Biochemist: The target is a NUDIX hydrolase from Luteipulveratus, possibly just one domain: MRSTVRVLLVDDQDRVLLFQDSDPGIDKTWWILPGGGIDPGESELDAVVREIDEETGLALGRAAVLGPLARRHVVHGYSDQVVDQDDAFYVARVATFEVSTVGFTPEEQVTIQQHRWWSRADVLAATDEIWPANLMDLWDLVGVTKAWPVVLDQVEESSVPASLGHHGAVQDR

The starting minibinder, 63 residues long, is: MPHRLRKAIRGYRRMAGILANARRRGGEVPPASIERAERALEAQAEYVEELYREWLEARRRAQ

Here is the predicted structure of the unmutated complex.
């Protein structure tokens, strides 16, 4: 089980930042919210601040981070593994800024193809796969703080369906 | 273990797994993409080793 934070960074033009992630083993891409795993002994808030600094270069103030607005369990099937993951979704409003990827590892520079600020119209018109698939629902929750946190249904979001791998039946170390 | 080192090791394992799968799938992945990923895996390994050495040195100085 992996615990993660995911962040709706909403700029002053009402756009959210997404990264285009990839599974090069199968030539598959999708767009994903910034975020990542929570370290041992790390709070969710600290993980949000750390991940945003690493992935964008933005020194996000703790006071600017609101949430969690939603929680979910997700199964991610990849070409090399299946990951069971608990997501906590946060939001922060930011001034428009230029994203810096100097904090990416060599692996991330290969697997993350690009980044883009998406408007609501962009998301609604998108033919590209976006994780979370219900991004618009989450974005609509930003102004509805009385509902926070919404516990979402368990879902699967995969580059390779979890059912196609030999998970638990085949040793892969 | 520091956060940066933990993340670097996880990235190395992920990239190694991606390459192993790409090699099993044959020609579905462009050769240039495999070559770039192989170079990135080597660079990631060097990054892991650098972070590991820095961690050990920092621990020695803190004693």
């Amino acid at each position: 089980m992996r615990s993660t934070v995911r962040v709706l960074l909403v700029d002053d033009q009402d756009r959210v930042l997404l990264f285009q992630d990839s599974d090069p083993g199968i030539d598959k891409t999708w767009w994903i919210l910034p975020g990542g795993g929570i370290d041992p002994g790390e709070s969710e808030l600290d993980a949000v601040v750390r991940e945003i600094d690493e992935e964008t270069g933005l020194a996000l103030g703790r006071a600017a981070v609101l949430g969690p607005l939603a929680r979910r369990h997700v199964v991610h099937g990849y070409s090399d593994q299946v990951v069971d993951q608990d997501d906590a979704f946060y939001v922060a409003r930011v001034a428009t800024f230029e994203v810096s990827t100097v904090g990416f590892t060599p692996e991330e520079q290969v697997t993350i193809q690009q980044h883009r600020w998406w408007s609501r119209a962009d998301v609604l018109a998108a033919t590209d796969e976006i994780w979370p698939a219900n991004l618009m629902d989450l974005w609509d929750l930003v102004g509805v703080t009385k509902a926070w946190p919404v516990v979402l249904d368990q879902v699967e979001e995969s580059s390779v369906p979890a059912s196609l791998g030999h998970h638990g039946a085949v040793q892969d170390r | 273990m520091p956060h940066r080192l933990r993340k670097a090791i996880r990235g190395y394992r992920r990239m190694a797994g991606i390459l192993a799968n790409a090699r099993r799938r044959g020609g579905e992945v462009p050769p240039a993409s495999i070559e770039r990923a192989e170079r990135a895996l080597e660079a990631q390994a060097e990054y892991v080793e650098e972070l590991y050495r820095e961690w050990l040195e920092a621990r020695r100085r803190a004693q």

How does it sit?

Structural biologist: The structures and outcomes here are all computed, not measured. Two binder helices meet the target. Along the first, His3, Lys7 and Arg14 reach acidic residues, while Ile18 and Arg25 lie against the target's Pro24–Ile26 loop. The second rests on the target's Thr105–Val110 stretch.

Biochemist: What does mutating the binder's Arg4 to Lys do?

Structural biologist: It is predicted to be neutral. Arg4, in the first helix, only grazes the target's Gly103, and lysine finds no lasting partner, so little seems to be at stake. The starting sequence remains the working design.

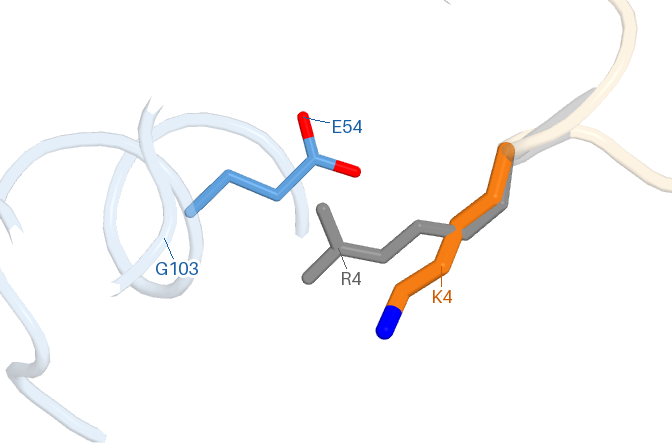
Arg4 to Lys near target Glu54 and Gly103, with the old side chain gray, the new one orange and target residues blue. Here and below, any dashes link polar atoms that lie close in one sampled model; some don't hold up in repeat predictions, and the text doesn't count them.

Biochemist: And Asn21 to His with Ala22 to Leu, further along that helix?

Structural biologist: Predicted affinity is much higher. Asn21 only brushed the target's Ser79, whereas histidine lies against target Gly25 and Ser79 and hydrogen-bonds to the Ser79 backbone. Leu22 also reaches Gly25, where alanine had no steady contact. Both enter the working design, though this comparison cannot divide the credit.

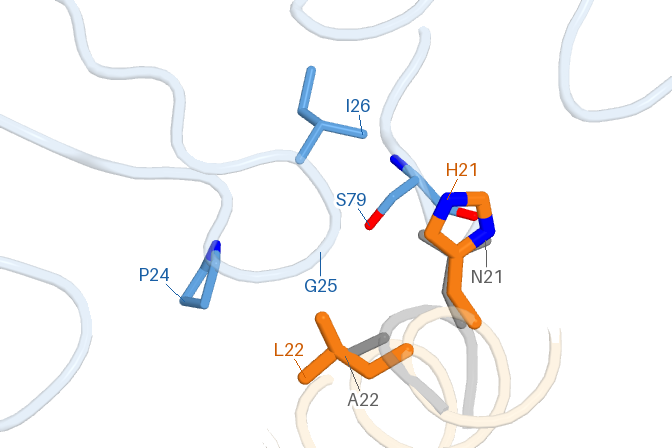
Asn21 to His and Ala22 to Leu, with target Pro24, Gly25, Ile26 and Ser79.

Biochemist: Suppose His21 goes to Ser?

Structural biologist: That is computed to be unfavorable. Serine hardly reaches the target's Gly25 and Ser79, and the backbone hydrogen bond disappears. It is probably too short to span the two loops, and His21 stays.

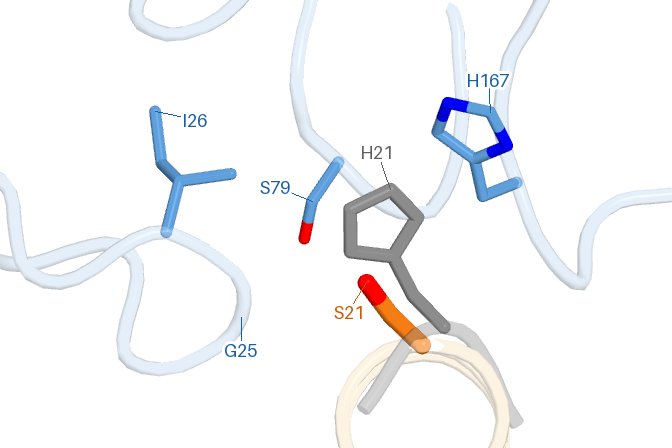
His21 to Ser, with target Gly25, Ile26 and Ser79.

Biochemist: How about Arg14 to Asp, midway along the helix?

Structural biologist: The mutation is predicted to be severely damaging. Arginine forms salt bridges with the target's Asp21 and Glu107, hydrogen-bonds to its Ser22 backbone and touches Thr111. With aspartate, no reliable binding arrangement emerges, plausibly because this acidic patch favors a long, positive side chain.

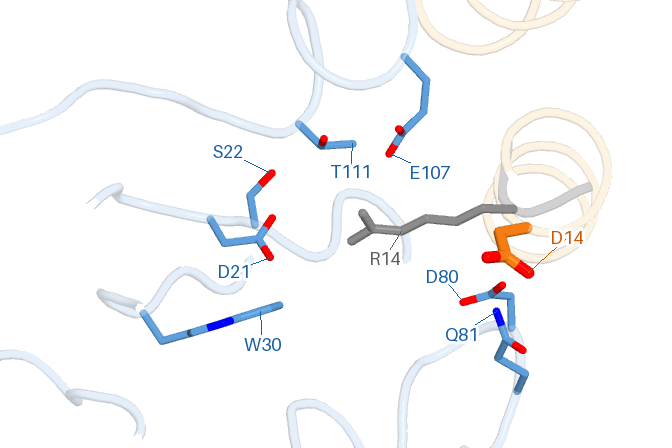
Arg14 to Asp, overlaid on the earlier pose, with target residues including Asp21, Ser22, Glu107 and Thr111.

Biochemist: What about His3 to Arg, at the helix's start?

Structural biologist: Predicted affinity is lower. Histidine nestles against the target's Asp39, Arg50 and Glu54, hydrogen-bonding to all three. Arginine makes salt bridges with both acids but brings positive charge beside Arg50, and the binder's Arg14 loses its bridge to target Asp21. This mixed-charge site seems to suit a largely uncharged ring better.

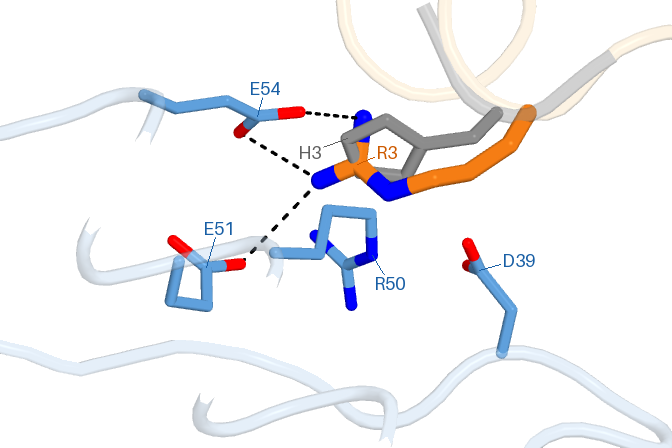
His3 to Arg, with target Asp39, Arg50 and Glu54.

Biochemist: One turn along, Lys7 to Asn?

Structural biologist: It is predicted to be strongly deleterious. Lysine bridges the target's Glu54 and Glu108 and leans on Thr105. Asparagine has neither the charge nor the reach, which may be why no convincing complex is obtained.

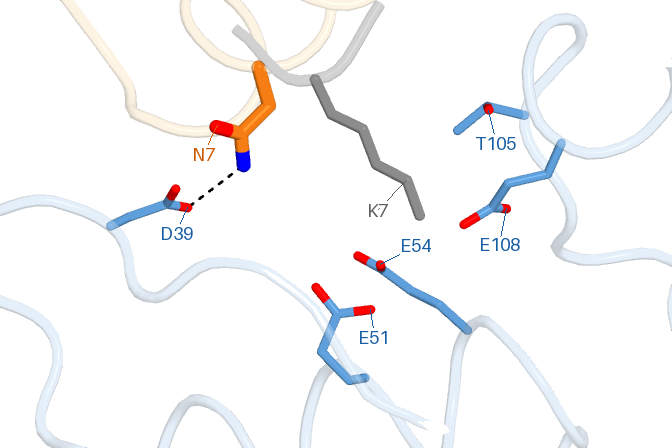
Lys7 to Asn, with target Glu54, Thr105 and Glu108.

Biochemist: And Arg25 to Lys, near the helix's far end?

Structural biologist: This design is computed to be unfavorable. Arginine hydrogen-bonds to the backbone of the target's Gly25, while lysine only skims Gly25 and Ile26. The charge is unchanged, so arginine's longer reach and broad hydrogen-bonding tip probably matter.

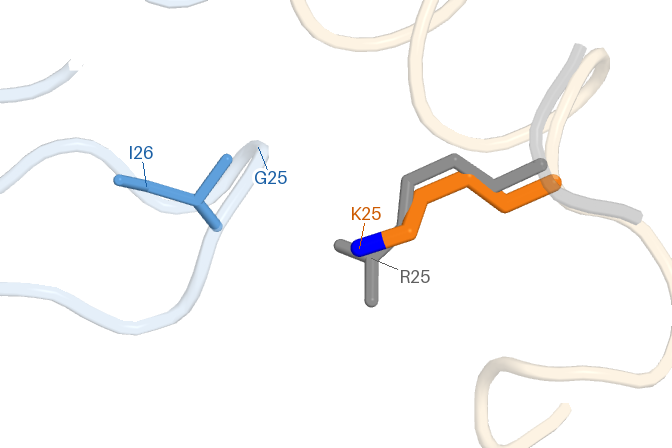
Arg25 to Lys, with target Gly25 and Ile26.

Biochemist: What happens with Leu22 to Pro and Arg25 to Phe together?

Structural biologist: The pair is predicted to be deleterious. Both residues give up their contacts with the target's Gly25, and the binder shifts, with Phe25 settling against target Val160 and Leu164. The binder's Arg14 and His21 lose contacts too. Proline can distort a helix, but neither mutation can be blamed alone.

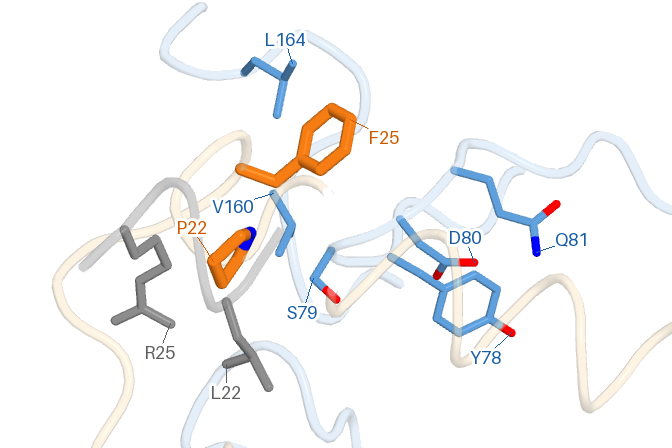
Leu22 to Pro and Arg25 to Phe, with the old binder overlaid on the new pose, near target Ser79, Val160 and Leu164.

Biochemist: How does Met15 to Tyr fare?

Structural biologist: Predicted affinity is far lower. Methionine, in the first helix, rests against the target's Glu107, and with tyrosine the binder has no dependable placement. A rigid ring may not fit where a flexible chain did, although the contacts don't establish that.

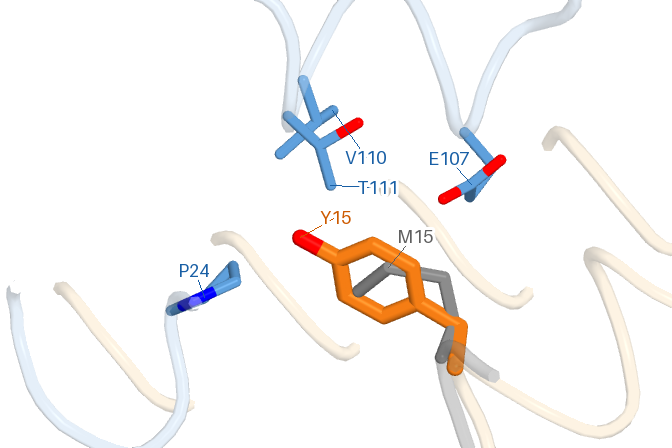
Met15 to Tyr, with target Pro24, Glu107 and Val110.

Biochemist: And Ile18 to Ser, a turn further on?

Structural biologist: That is predicted to be beneficial, and it joins the working design. Isoleucine lay against the target's Pro24 and Asp80; serine keeps the Pro24 contact and hydrogen-bonds to Ser79. The binder's Arg14 also changes partners, leaving target Asp21, Ser22 and Glu107 to lie against Tyr78 and form a salt bridge with Asp80. The smaller residue may open access to that acid.

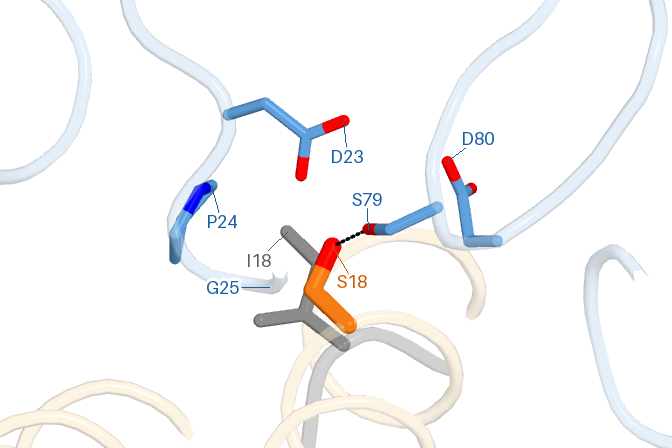
Ile18 to Ser, with target Pro24, Ser79 and Asp80.

Biochemist: With Ser18 in place, what does His21 to Ser do?

Structural biologist: It is computed to be highly unfavorable. Serine still touches the target's Ser79 but loses Gly25, and the binder's Arg14 no longer rests against target Asp80. Again, a short side chain seems unable to join the loops.

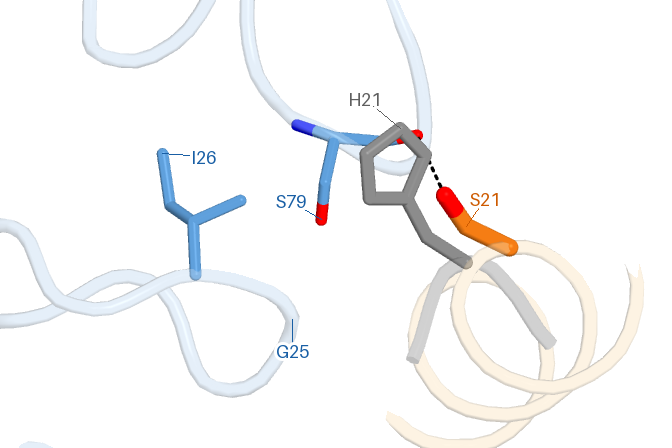
His21 to Ser in the Ser18 design, with target Gly25, Ile26 and Ser79.

Biochemist: What of Arg14 to Glu with Gly17 to Gln?

Structural biologist: Together they are predicted to be very damaging. Arginine's hold on the target's Tyr78 and Asp80 is gone, as is glycine's faint contact with Ser79 and Asp80. The binder sits differently, and neither new residue has a stable partner. Repulsion between glutamate and the target's acids is plausible, but Gln17 could contribute.

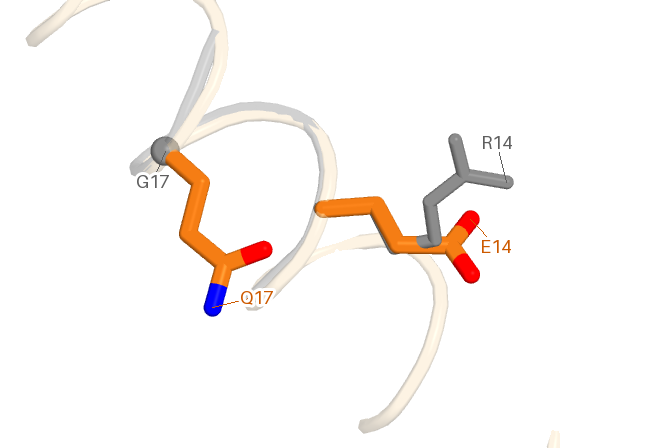
Arg14 to Glu and Gly17 to Gln, with the old binder overlaid on the new pose and no target residue near enough to draw.

Biochemist: And Arg14 to Ile on its own?

Structural biologist: Predicted affinity is much lower, with no trustworthy docked structure. Isoleucine cannot replace the salt bridge to the target's Asp80. Since it is uncharged, avoiding repulsion appears insufficient: the site seems to need arginine's positive charge and length.

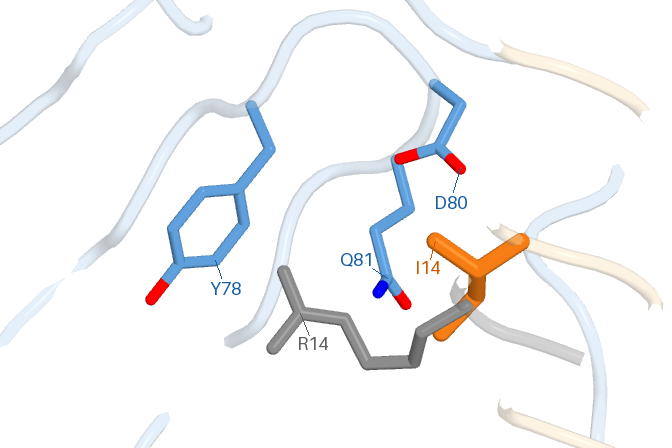
Arg14 to Ile, with target Tyr78, Asp80 and Gln81.

Biochemist: What if His21 goes back to Asn?

Structural biologist: The reversion is predicted to be deleterious. Asparagine hydrogen-bonds to the target's Ser79 backbone but lacks the ring's snug fit against Gly25 and Ser79, and the binder's Ser18 loses its own bond to Ser79. A hydrogen bond alone apparently cannot replace histidine.

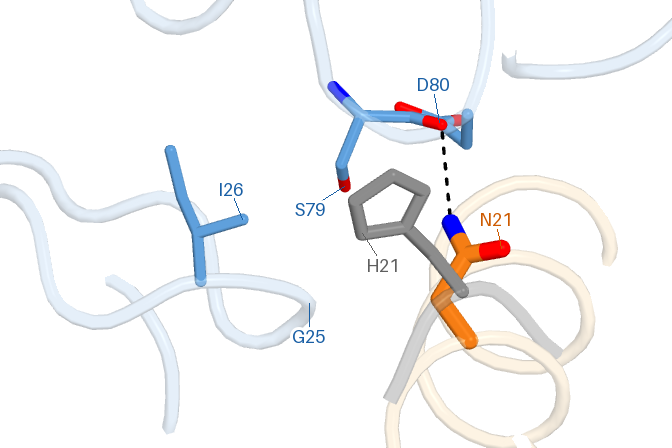
His21 to Asn, with target Gly25, Ile26 and Ser79.

Biochemist: And Leu22 back to Ala?

Structural biologist: That is predicted to be advantageous, so the working design takes it. Leucine touched the target's Pro24 and Gly25, and alanine retains Gly25. The binder's Arg25 loses its backbone hydrogen bond, but its Val29 now meets target Ile26 and its Ala43 meets Pro106. Less bulk may let both helices settle, suggesting that histidine drove the earlier paired gain.

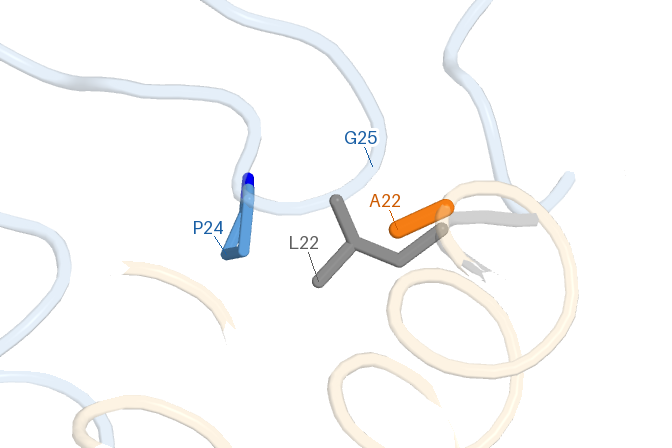
Leu22 to Ala, with target Pro24 and Gly25.

Biochemist: In the second helix, what about Tyr47 to Phe?

Structural biologist: It is predicted to be tolerated, with essentially no change. Either ring lies on the target's Thr105 and Pro106, so the hydroxyl looks dispensable. The working design keeps tyrosine.

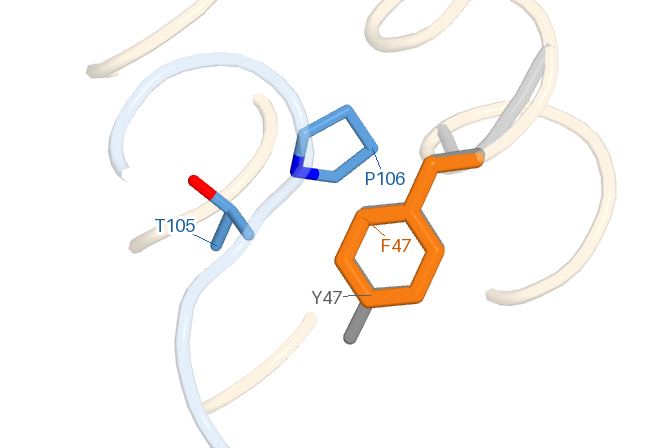
Tyr47 to Phe, with target Thr105 and Pro106.

Biochemist: Which design comes out best overall?

Structural biologist: The one differing from the start by Ile18 to Ser and Asn21 to His. Its interface is modelled with confidence, and its predicted affinity is far higher. Its sequence is: MPHRLRKAIRGYRRMAGSLAHARRRGGEVPPASIERAERALEAQAEYVEELYREWLEARRRAQ

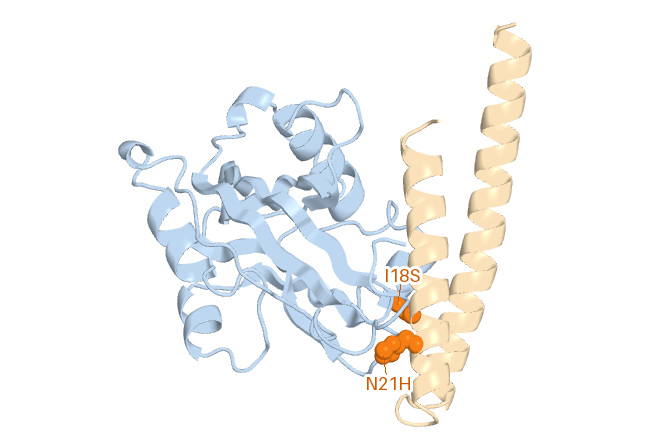
The whole final complex, with the target pale blue, the binder pale orange and side chains that differ from the start as orange spheres.

Biochemist: So what does this target want from a binder?

Structural biologist: The predictions favor long, positive side chains facing its acids: Lys7 for target Glu54 and Glu108, and Arg14 for Asp80. They favor histidine at binder position 3, among target Asp39, Arg50 and Glu54, and at position 21, between target Gly25 and Ser79. Beside the target's Pro24 loop, small Ser18 and Ala22 are preferred, along with flexible Met15 and Arg25. The second helix supplies packing on the Thr105–Val110 stretch, where either tyrosine or phenylalanine serves at position 47.

The predictions argue against acidic or hydrophobic replacements for Arg14, shortening Lys7, His21 or Arg25, putting arginine beside the target's Arg50, and adding bulk at binder positions 15, 18 or 22.